# Swapping side chains in a minibinder for a TonB domain

The edge of a β-sheet poses a double chemical problem. Its backbone needs hydrogen-bond partners in precise positions, while the surrounding side chains, some oily and some charged, need suitable neighbours of their own. The target here, the C-terminal domain of a TonB protein from Winogradskyella jejuensis, presents such an edge beside a helix. All structures and binding effects described here are computed, not measured.

Target sequence: MIILFSASSFAQETNCENSFVIVEDVPIYPGCHMKKNKTERKNCMSTKISKLISRKFNVKLADNLGLPNGLVKIVLHFKINKKGEIIDADADAPHRKLREEAIRVIKLIPKMKRPGMHRGQAVTVPFAIPVNFYIDS

Starting binder, 74 residues: QKYYIEKSLYTEAEFKLFNEVEEKLEKDPEEGKEFFEKAYKEYKENPGAFPGMEASFFENLFNYIIEYIEKKKQ

Co-folded model of the target and the binder:
Amino acid sequence: MIILFSASSFAQETNCENSFVIVEDVPIYPGCHMKKNKTERKNCMSTKISKLISRKFNVKLADNLGLPNGLVKIVLHFKINKKGEIIDADADAPHRKLREEAIRVIKLIPKMKRPGMHRGQAVTVPFAIPVNFYIDS
Amino acid sequence: QKYYIEKSLYTEAEFKLFNEVEEKLEKDPEEGKEFFEKAYKEYKENPGAFPGMEASFFENLFNYIIEYIEKKKQ
Repeated sequence: MIILFSASSFAQETNCENSFVIVEDVPIYPGCHMKKNKTERKNCMSTKISKLISRKFNVKLADNLGLPNGLVKIVLHFKINKKGEIIDADADAPHRKLREEAIRVIKLIPKMKRPGMHRGQAVTVPFAIPVNFYIDS
Repeated sequence: QKYYIEKSLYTEAEFKLFNEVEEKLEKDPEEGKEFFEKAYKEYKENPGAFPGMEASFFENLFNYIIEYIEKKKQ
């Protein structure tokens, strides 16, 4: 019996190495198009989403859920489709009401100015955002 | 009541690798560091095998690992 572990399970482009040194660009968040390169555009997107979460996430919900004091970990999940729209909003959270609030906030993220790009084509890009906050009574 | 949010935007591929590193760090810090170094070596040899990942992600994760190990020694 041969158990094969292949790098191709991590990447779709491994069999065309010399033709496909293609830099994958993340979606362009509104207001980030003026950044000079893809790294700066990704940082701009990350910053704008972080600010939106900080403004909109109702952390007071955690106070009334019977959670212990200390660190609360939530992971937001979503995709940005080929039209630049948020789809498949979901979250991992220690309480259903926190999951529902996370999903509500994800849905406030605006449509992107441009979708994610790979080899000149729009692609759907899945994202995750770990969000940690501390309850101290 | 204090409130603190730490947020980083990852592609799901980046987040999967981050979680694997963090899980191993919690078990054994040296195992987590070695796992990261192997992954980063593979990335440098074939970046196309890691779509949605950039050198800056690996550099930030390296810094996270070093800070984790330093805190554990205290």

The binder lays its N-terminal strand along the target's, pairing backbones at target A128, N132 and F133. Binder L9 rests among target M45, I49, F127 and I129, while binder F15, in the first helix, covers target V75, A128 and P130. Each mutant is made from the running best and compared with it.

## K7->A/E14->Q

What follows from shortening a strand lysine and neutralizing a first-helix glutamate? The mutant is predicted to weaken binding. Binder K7 lies against target S50, I53 and V131 and hydrogen-bonds to target S54, whereas alanine offers only a backbone bond to S50. Binder E14's salt bridge with target K42 becomes a neutral hydrogen bond, although binder E54 now pairs with that lysine. Either loss could be responsible.

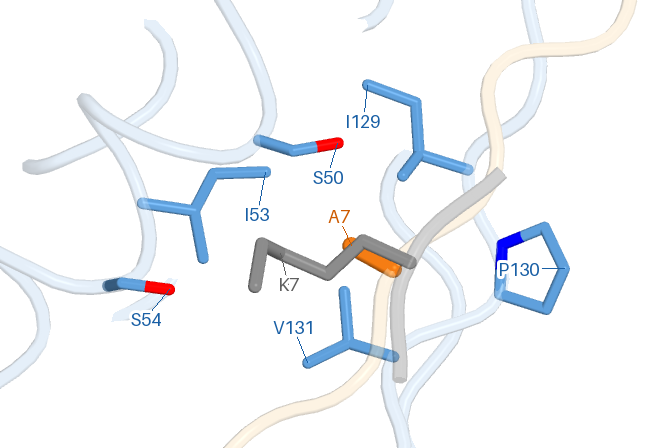
Binder K7->A beside target S50, I53, S54 and V131, with the old side chain gray, the new one orange and target residues blue. The close-ups each come from a single predicted structure, whose polar contacts are dashed; the discussion ignores those that don't recur across predictions.

## Y10->Q/A49->W

How does the binder respond to glutamine in its strand and tryptophan in a loop? These swaps are predicted to be severely damaging. Binder Y10 pairs its backbone with target A128 and leans on target P130, while binder A49 only grazes target A11. The mutant cannot be placed reliably on the target, so ring loss and added bulk both remain possible causes.

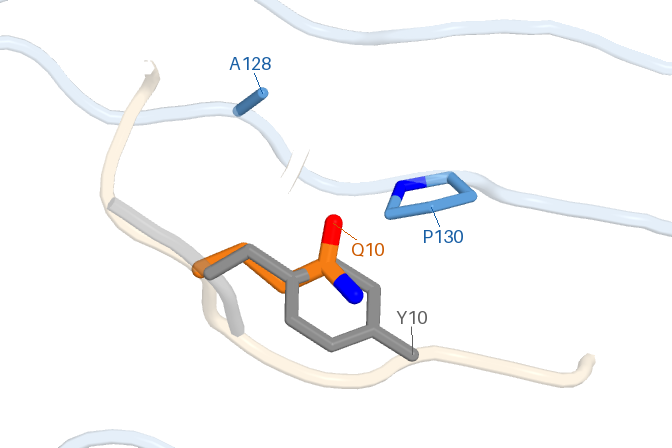
Binder Y10->Q with target A128 and P130.

## K7->I/E12->M

What if charged residues in the strand and first helix become hydrophobic? The modelled interface improves, and this mutant becomes the running best. Binder I7 sits against target S50 and I53, with a backbone bond to S50. Binder M12 gives up glutamate's hydrogen bonds to target H77 and P126 but spreads over target P126, F127 and A128. The binder shifts, bringing its F18 onto target P130. Nonpolar side chains plausibly suit these patches, though the swaps cannot be credited separately.

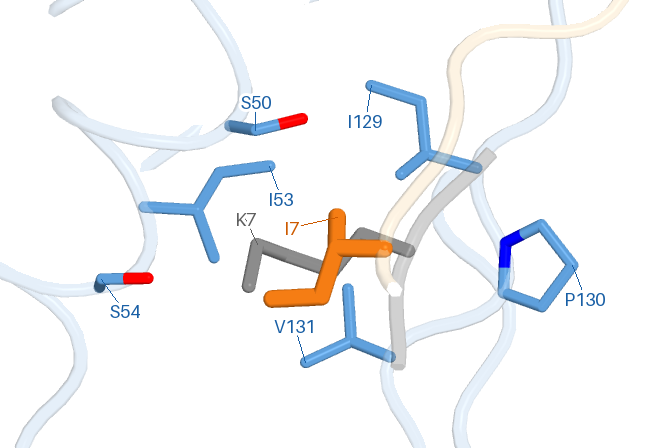
Binder K7->I near target S50, I53 and V131.

## Q1->R/Y10->L

Where does an N-terminal arginine lead when paired with leucine at strand position 10? Binding is predicted to diminish sharply. Binder R1 forms a salt bridge with target D63, replacing glutamine's backbone bond to target D136. Binder L10 keeps tyrosine's contacts with target A128 and P130, but the binder moves and its Y4 leaves target V59, V131 and F133. That lost packing may outweigh the new charge pair.

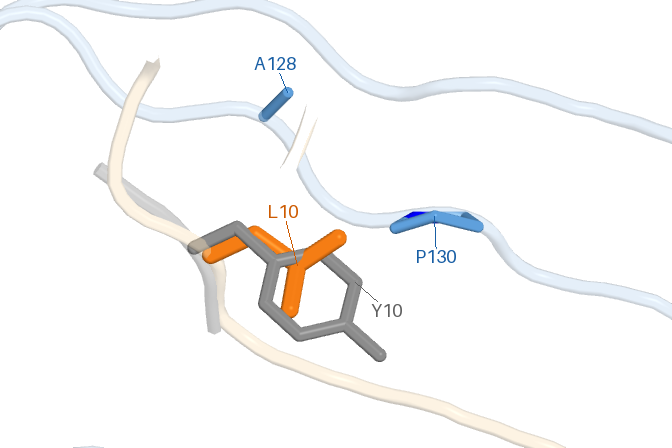
Binder Y10->L with target A128 and P130.

## S8->G/Y10->F

What is the effect of trimming the strand's serine to glycine and removing a tyrosine hydroxyl? The swaps are predicted to destabilize the complex. Binder F10 still meets target A128 and P130, and position 8 has only glancing contacts either way. Yet the binder shifts, its Y4 leaves target V59 and F133, and its I7 loses the backbone bond to target S50. A more flexible strand is one possible explanation.

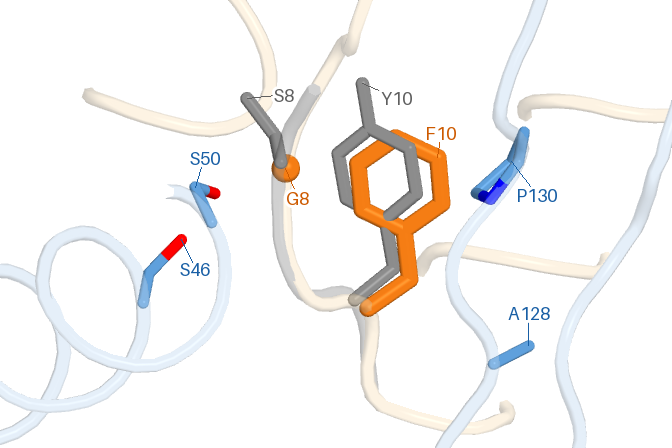
Binder S8->G/Y10->F among target S46, S50, A128 and P130.

## K71->A

Does shortening a lysine in the third helix matter? This swap is predicted to strengthen binding and joins the running best. Lysine and alanine alike merely brush target Y134, but binder Q74 now settles against that ring, and binder I7 reaches target V131. Removing a long, charged side chain may let its neighbours approach more closely.

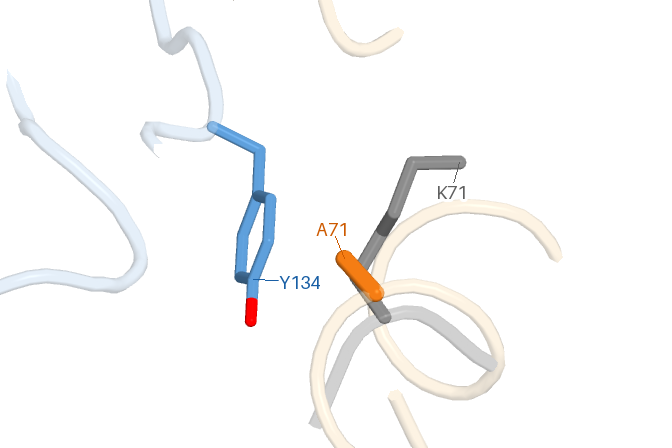
Binder K71->A beside target Y134.

## A13->E

What does an added acid do in the first helix? The modelled interface deteriorates. Binder A13 grazes target F20, while glutamate reaches target I22, a nonpolar partner that cannot offset its charge. Farther away, binder K2 loses target D63 and F133, and binder Y3 loses target Y134. The new contact apparently fails to repay those costs.

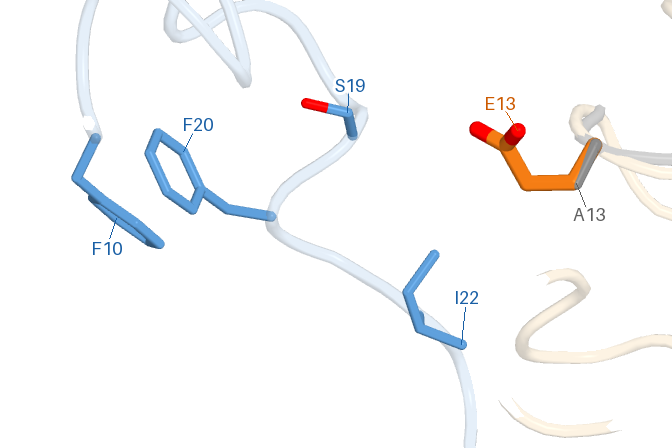
Binder A13->E near target F20 and I22.

## S8->G

How does glycine at strand position 8 fare alone? It is predicted to weaken binding greatly. Binder S8 only skims target S46, S50 and the paired strand, yet its neighbours suffer without it: binder Y4 leaves target V59, binder I7 leaves target V131, and binder L9 loses a backbone bond to target S46. Glycine permits many backbone conformations and generally favors strands poorly, so serine probably helps keep these residues aligned.

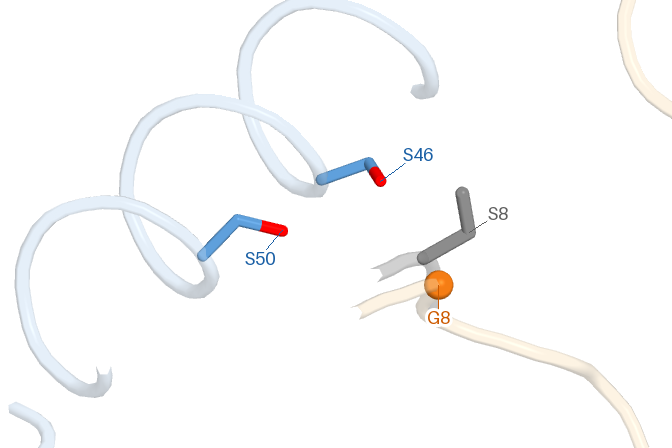
Binder S8->G beside target S46 and S50.

## P51->G

What happens when a loop proline becomes glycine? The swap is predicted to be highly damaging. Binder P51 has just a light touch on target I22, and glycine has no lasting target contact. Binder F35 and A39 meet target F10, but binder K2 loses target F133 and binder L9 loses its bond to target S46. Proline's ring restricts the backbone, so its value may lie in shaping the loop.

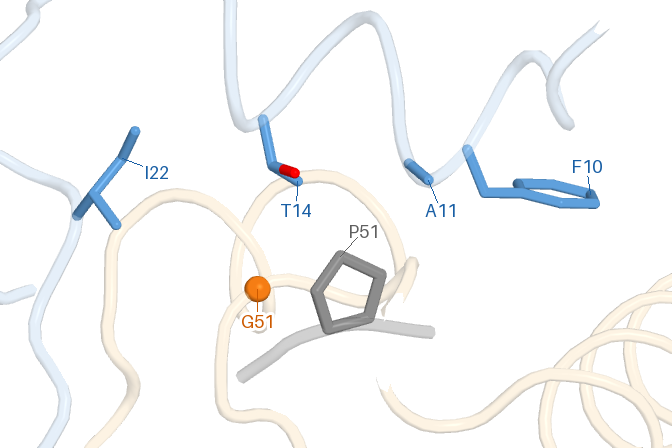
Binder P51->G near target F10, A11 and I22.

## P51->I/Y64->H

What about isoleucine in that loop, together with histidine in the third helix? The modelled interface deteriorates markedly. Binder I51 makes fuller contact with target I22, but binder H64 drops tyrosine's hydrogen bond to target N132. The binder also moves, pulling its Y4 off target S54, V59 and V131. The result fits a shaping role for proline, though the lost hydrogen bond could contribute.

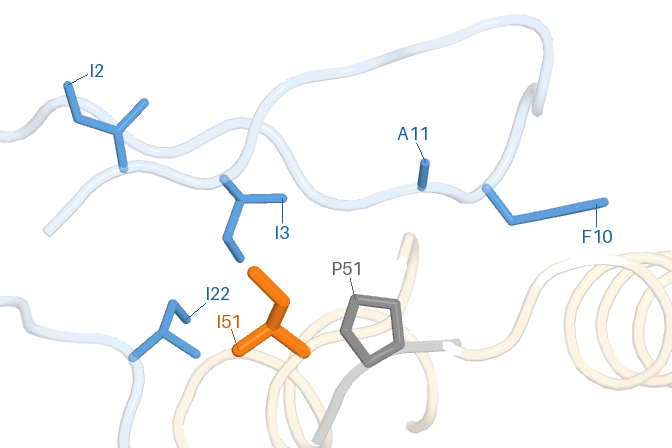
Binder P51->I near target F10, A11 and I22.

## M12->I/E54->Y

How do a branched residue in the first helix and a loop tyrosine combine? They are predicted to destabilize the complex substantially. Binder I12 retains target P126 and F127 but misses target F20 and A128, which the longer methionine reaches. Binder Y54 trades glutamate's hydrogen bond with target T39 for packing against target V26, K38, T39 and K42. The binder shifts, and its K2 loses target V59, D63 and F133. Either swap might drive this.

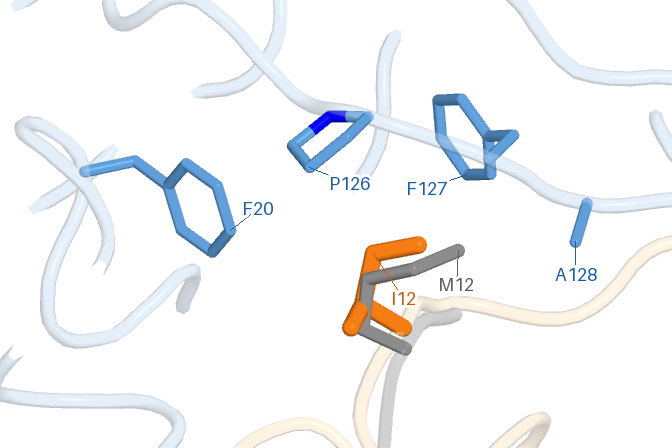
Binder M12->I with target F20, P126, F127 and A128.

## P51->T/E54->Y

And if that tyrosine accompanies threonine in the same loop? A large drop in binding is predicted. Binder T51 nestles against target I22, while binder Y54 covers the same patch as before and hydrogen-bonds to the backbone of target E24. Again the binder moves and its K2 loses target V59, D63 and F133. That shared pattern casts suspicion on tyrosine's bulk, but removing proline could suffice.

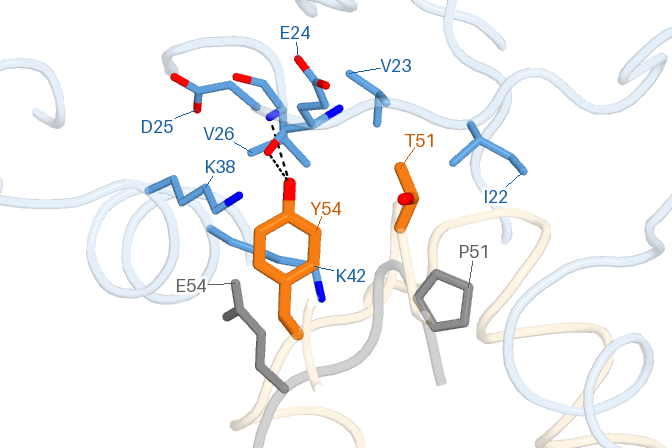
Binder P51->T/E54->Y near target I22, E24, V26, K38 and K42.

## E54->D/E67->F

What comes of a shorter acid in the loop and phenylalanine in the third helix? The pair is predicted to boost binding and is carried into the running best. Binder D54 gives up the hydrogen bond to target T39, remaining only loosely near T39 and K42. Binder E67 has no persistent partner, whereas F67 lies against target L71, N132 and Y134. The strand also resettles: binder K2 leaves target D63 and pairs with the backbone of target D136, while binder Y3 meets target V59. Covering the leucine and tyrosine is a plausible source of the gain, but neither swap is tested alone.

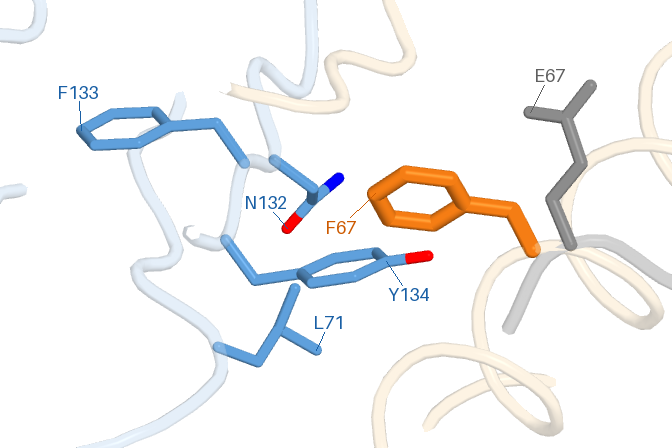
Binder E67->F with target L71, N132 and Y134.

## S8->G/Y10->F

How does this strand pair behave in the updated binder? It is predicted to diminish binding steeply. Binder F10 preserves the contacts with target A128 and P130, and G8 remains peripheral. The strand's tip rearranges, however, with binder Q1, K2 and Y3 losing target I135, D136 and V59, respectively. Since glycine is unfavorable alone, the missing hydroxyl need not be to blame.

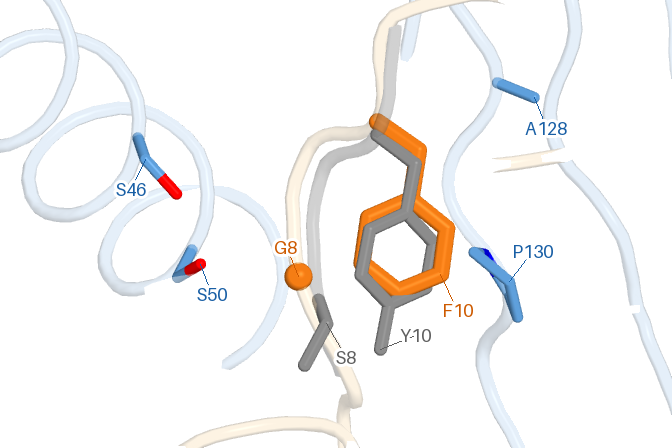
Binder S8->G/Y10->F among target S46, S50, A128 and P130.

## I7->P/F15->L

What do proline in the strand and leucine in the first helix change? The mutant is predicted to weaken binding. Binder P7 touches target I53 and I129 but gives up isoleucine's packing on target S50, S54 and V131. Proline also lacks the backbone NH used in strand pairing. Binder L15 reaches only target A128, where phenylalanine also spans V75, H77 and P130. Both swaps plausibly leave useful surface uncovered.

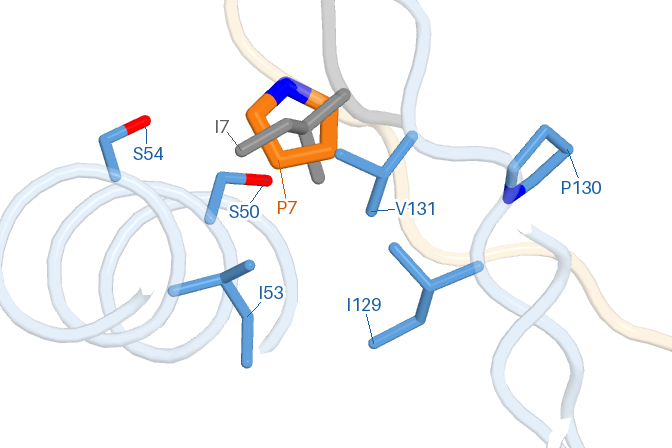
Binder I7->P near target S50, I53, I129 and V131.

## F18->M/D54->E

What results from methionine in the first helix and a return to glutamate in the loop? The swaps are predicted to destabilize the complex. Binder E54 recovers its hydrogen bond to target T39, but binder M18 scarcely reaches target P130, against which phenylalanine rests. Aromatic faces pack well on proline rings, so that loss may dominate, although the longer acid could also cost something.

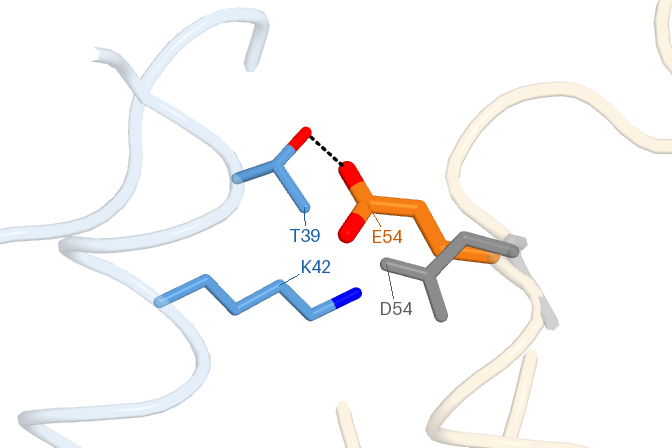
Binder D54->E beside target T39 and K42.

## E42->S/F67->Y

What do serine in the second helix and tyrosine in the third contribute? They are predicted to be tolerated, with little change, and the running best stays as it is. Binder position 42 has no regular target partner in either form. Binder Y67 keeps the packing on target L71, N132 and Y134 and adds hydrogen bonds to the backbone of target N132 and F133. These may merely repay the hydroxyl's lost contact with water, or offset binder I5 leaving target V131.

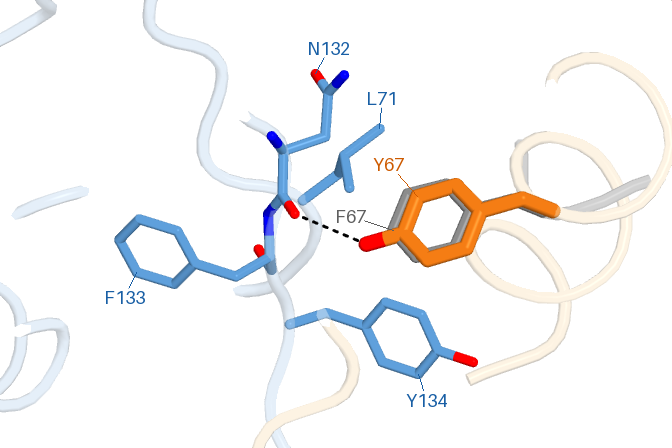
Binder F67->Y with target L71, N132, F133 and Y134.

## Y4->F

How much does a hydroxyl near the strand's start matter? Its removal is predicted to be damaging. Binder Y4 pairs its backbone with target Y134, lies against Y134 and D136, and hydrogen-bonds to D136. Phenylalanine instead turns toward target S54, F57, V59, V131 and F133, while binder Y3 leaves V59 and binder K2 returns to target D63. The hydroxyl may help hold the strand in a more favorable alignment.

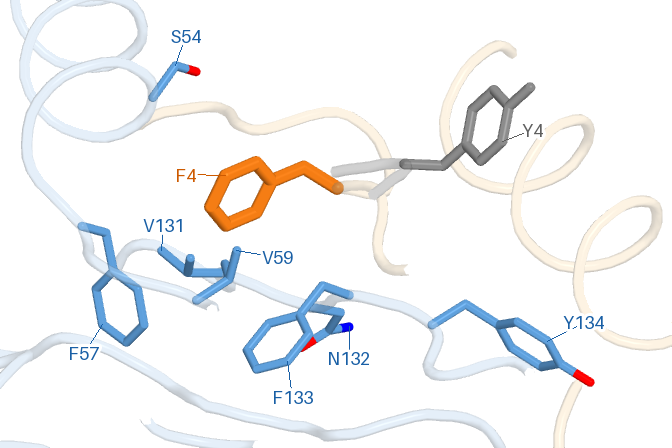
Binder Y4->F near target F57, V59, V131, F133 and Y134.

## A49->V/F50->I

What happens with branched side chains at adjacent loop positions? Predicted binding is essentially unchanged, and neither swap is kept. The original residues have no sustained target contact. Binder V49 grazes target A7 and binder I50 meets target F10, so these contacts near the target's N-terminus seem to add little.

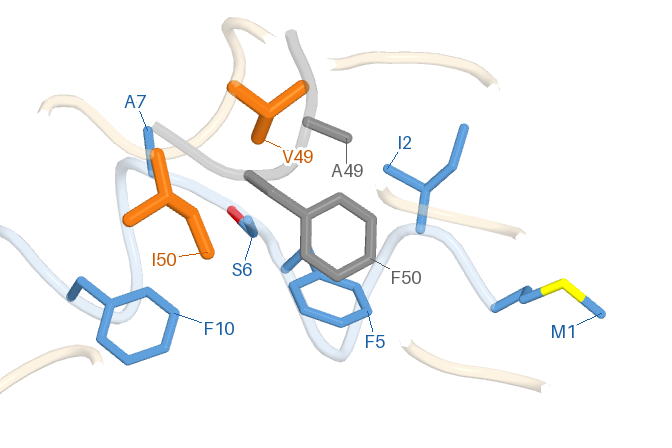
Binder A49->V/F50->I near target A7 and F10.

## What this target wants from a binder

The best design overall carries K7->I/E12->M/E54->D/E67->F/K71->A. It is predicted to bind much more strongly than the starting binder, with a confidently modelled interface.

Final sequence: QKYYIEISLYTMAEFKLFNEVEEKLEKDPEEGKEFFEKAYKEYKENPGAFPGMDASFFENLFNYIIFYIEAKKQ

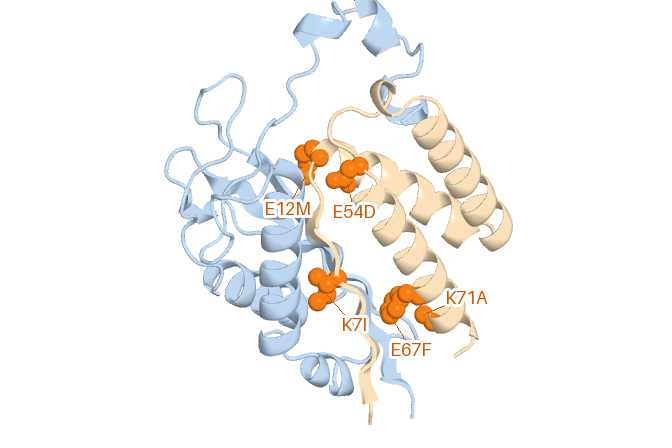
The final complex, with the target pale blue, the binder pale orange and side chains that differ from the start shown as orange spheres.

The predictions favor a well-aligned strand, with binder K2, Y4, E6 and Y10 pairing to the backbone of target D136, Y134, N132 and A128. Hydrophobic side chains at binder positions 3, 5, 7 and 9 cover the surface running from target V59 and F133 to I49 and F127. Tyrosine is preferred to phenylalanine at binder position 4.

In the binder's helices, the models favor a long nonpolar side chain at 12, aromatic rings at 15 and 18 over target P130, phenylalanine or tyrosine at 67 against target L71 and Y134, and a small residue at 71. Acids complete the modelled interface, with binder E14 meeting target K42 and binder E22 and E26 meeting target K73. Several of these preferences rest on paired swaps or on contacts alone.

The predictions argue most directly against glycine at binder positions 8 and 51 and glutamate at 13. Other replacements for binder P51 or Y10, proline at 7 and tyrosine at 54 also fare poorly, though always alongside another swap. Added contacts appear worthwhile chiefly when the strand and its neighbouring packing stay well seated.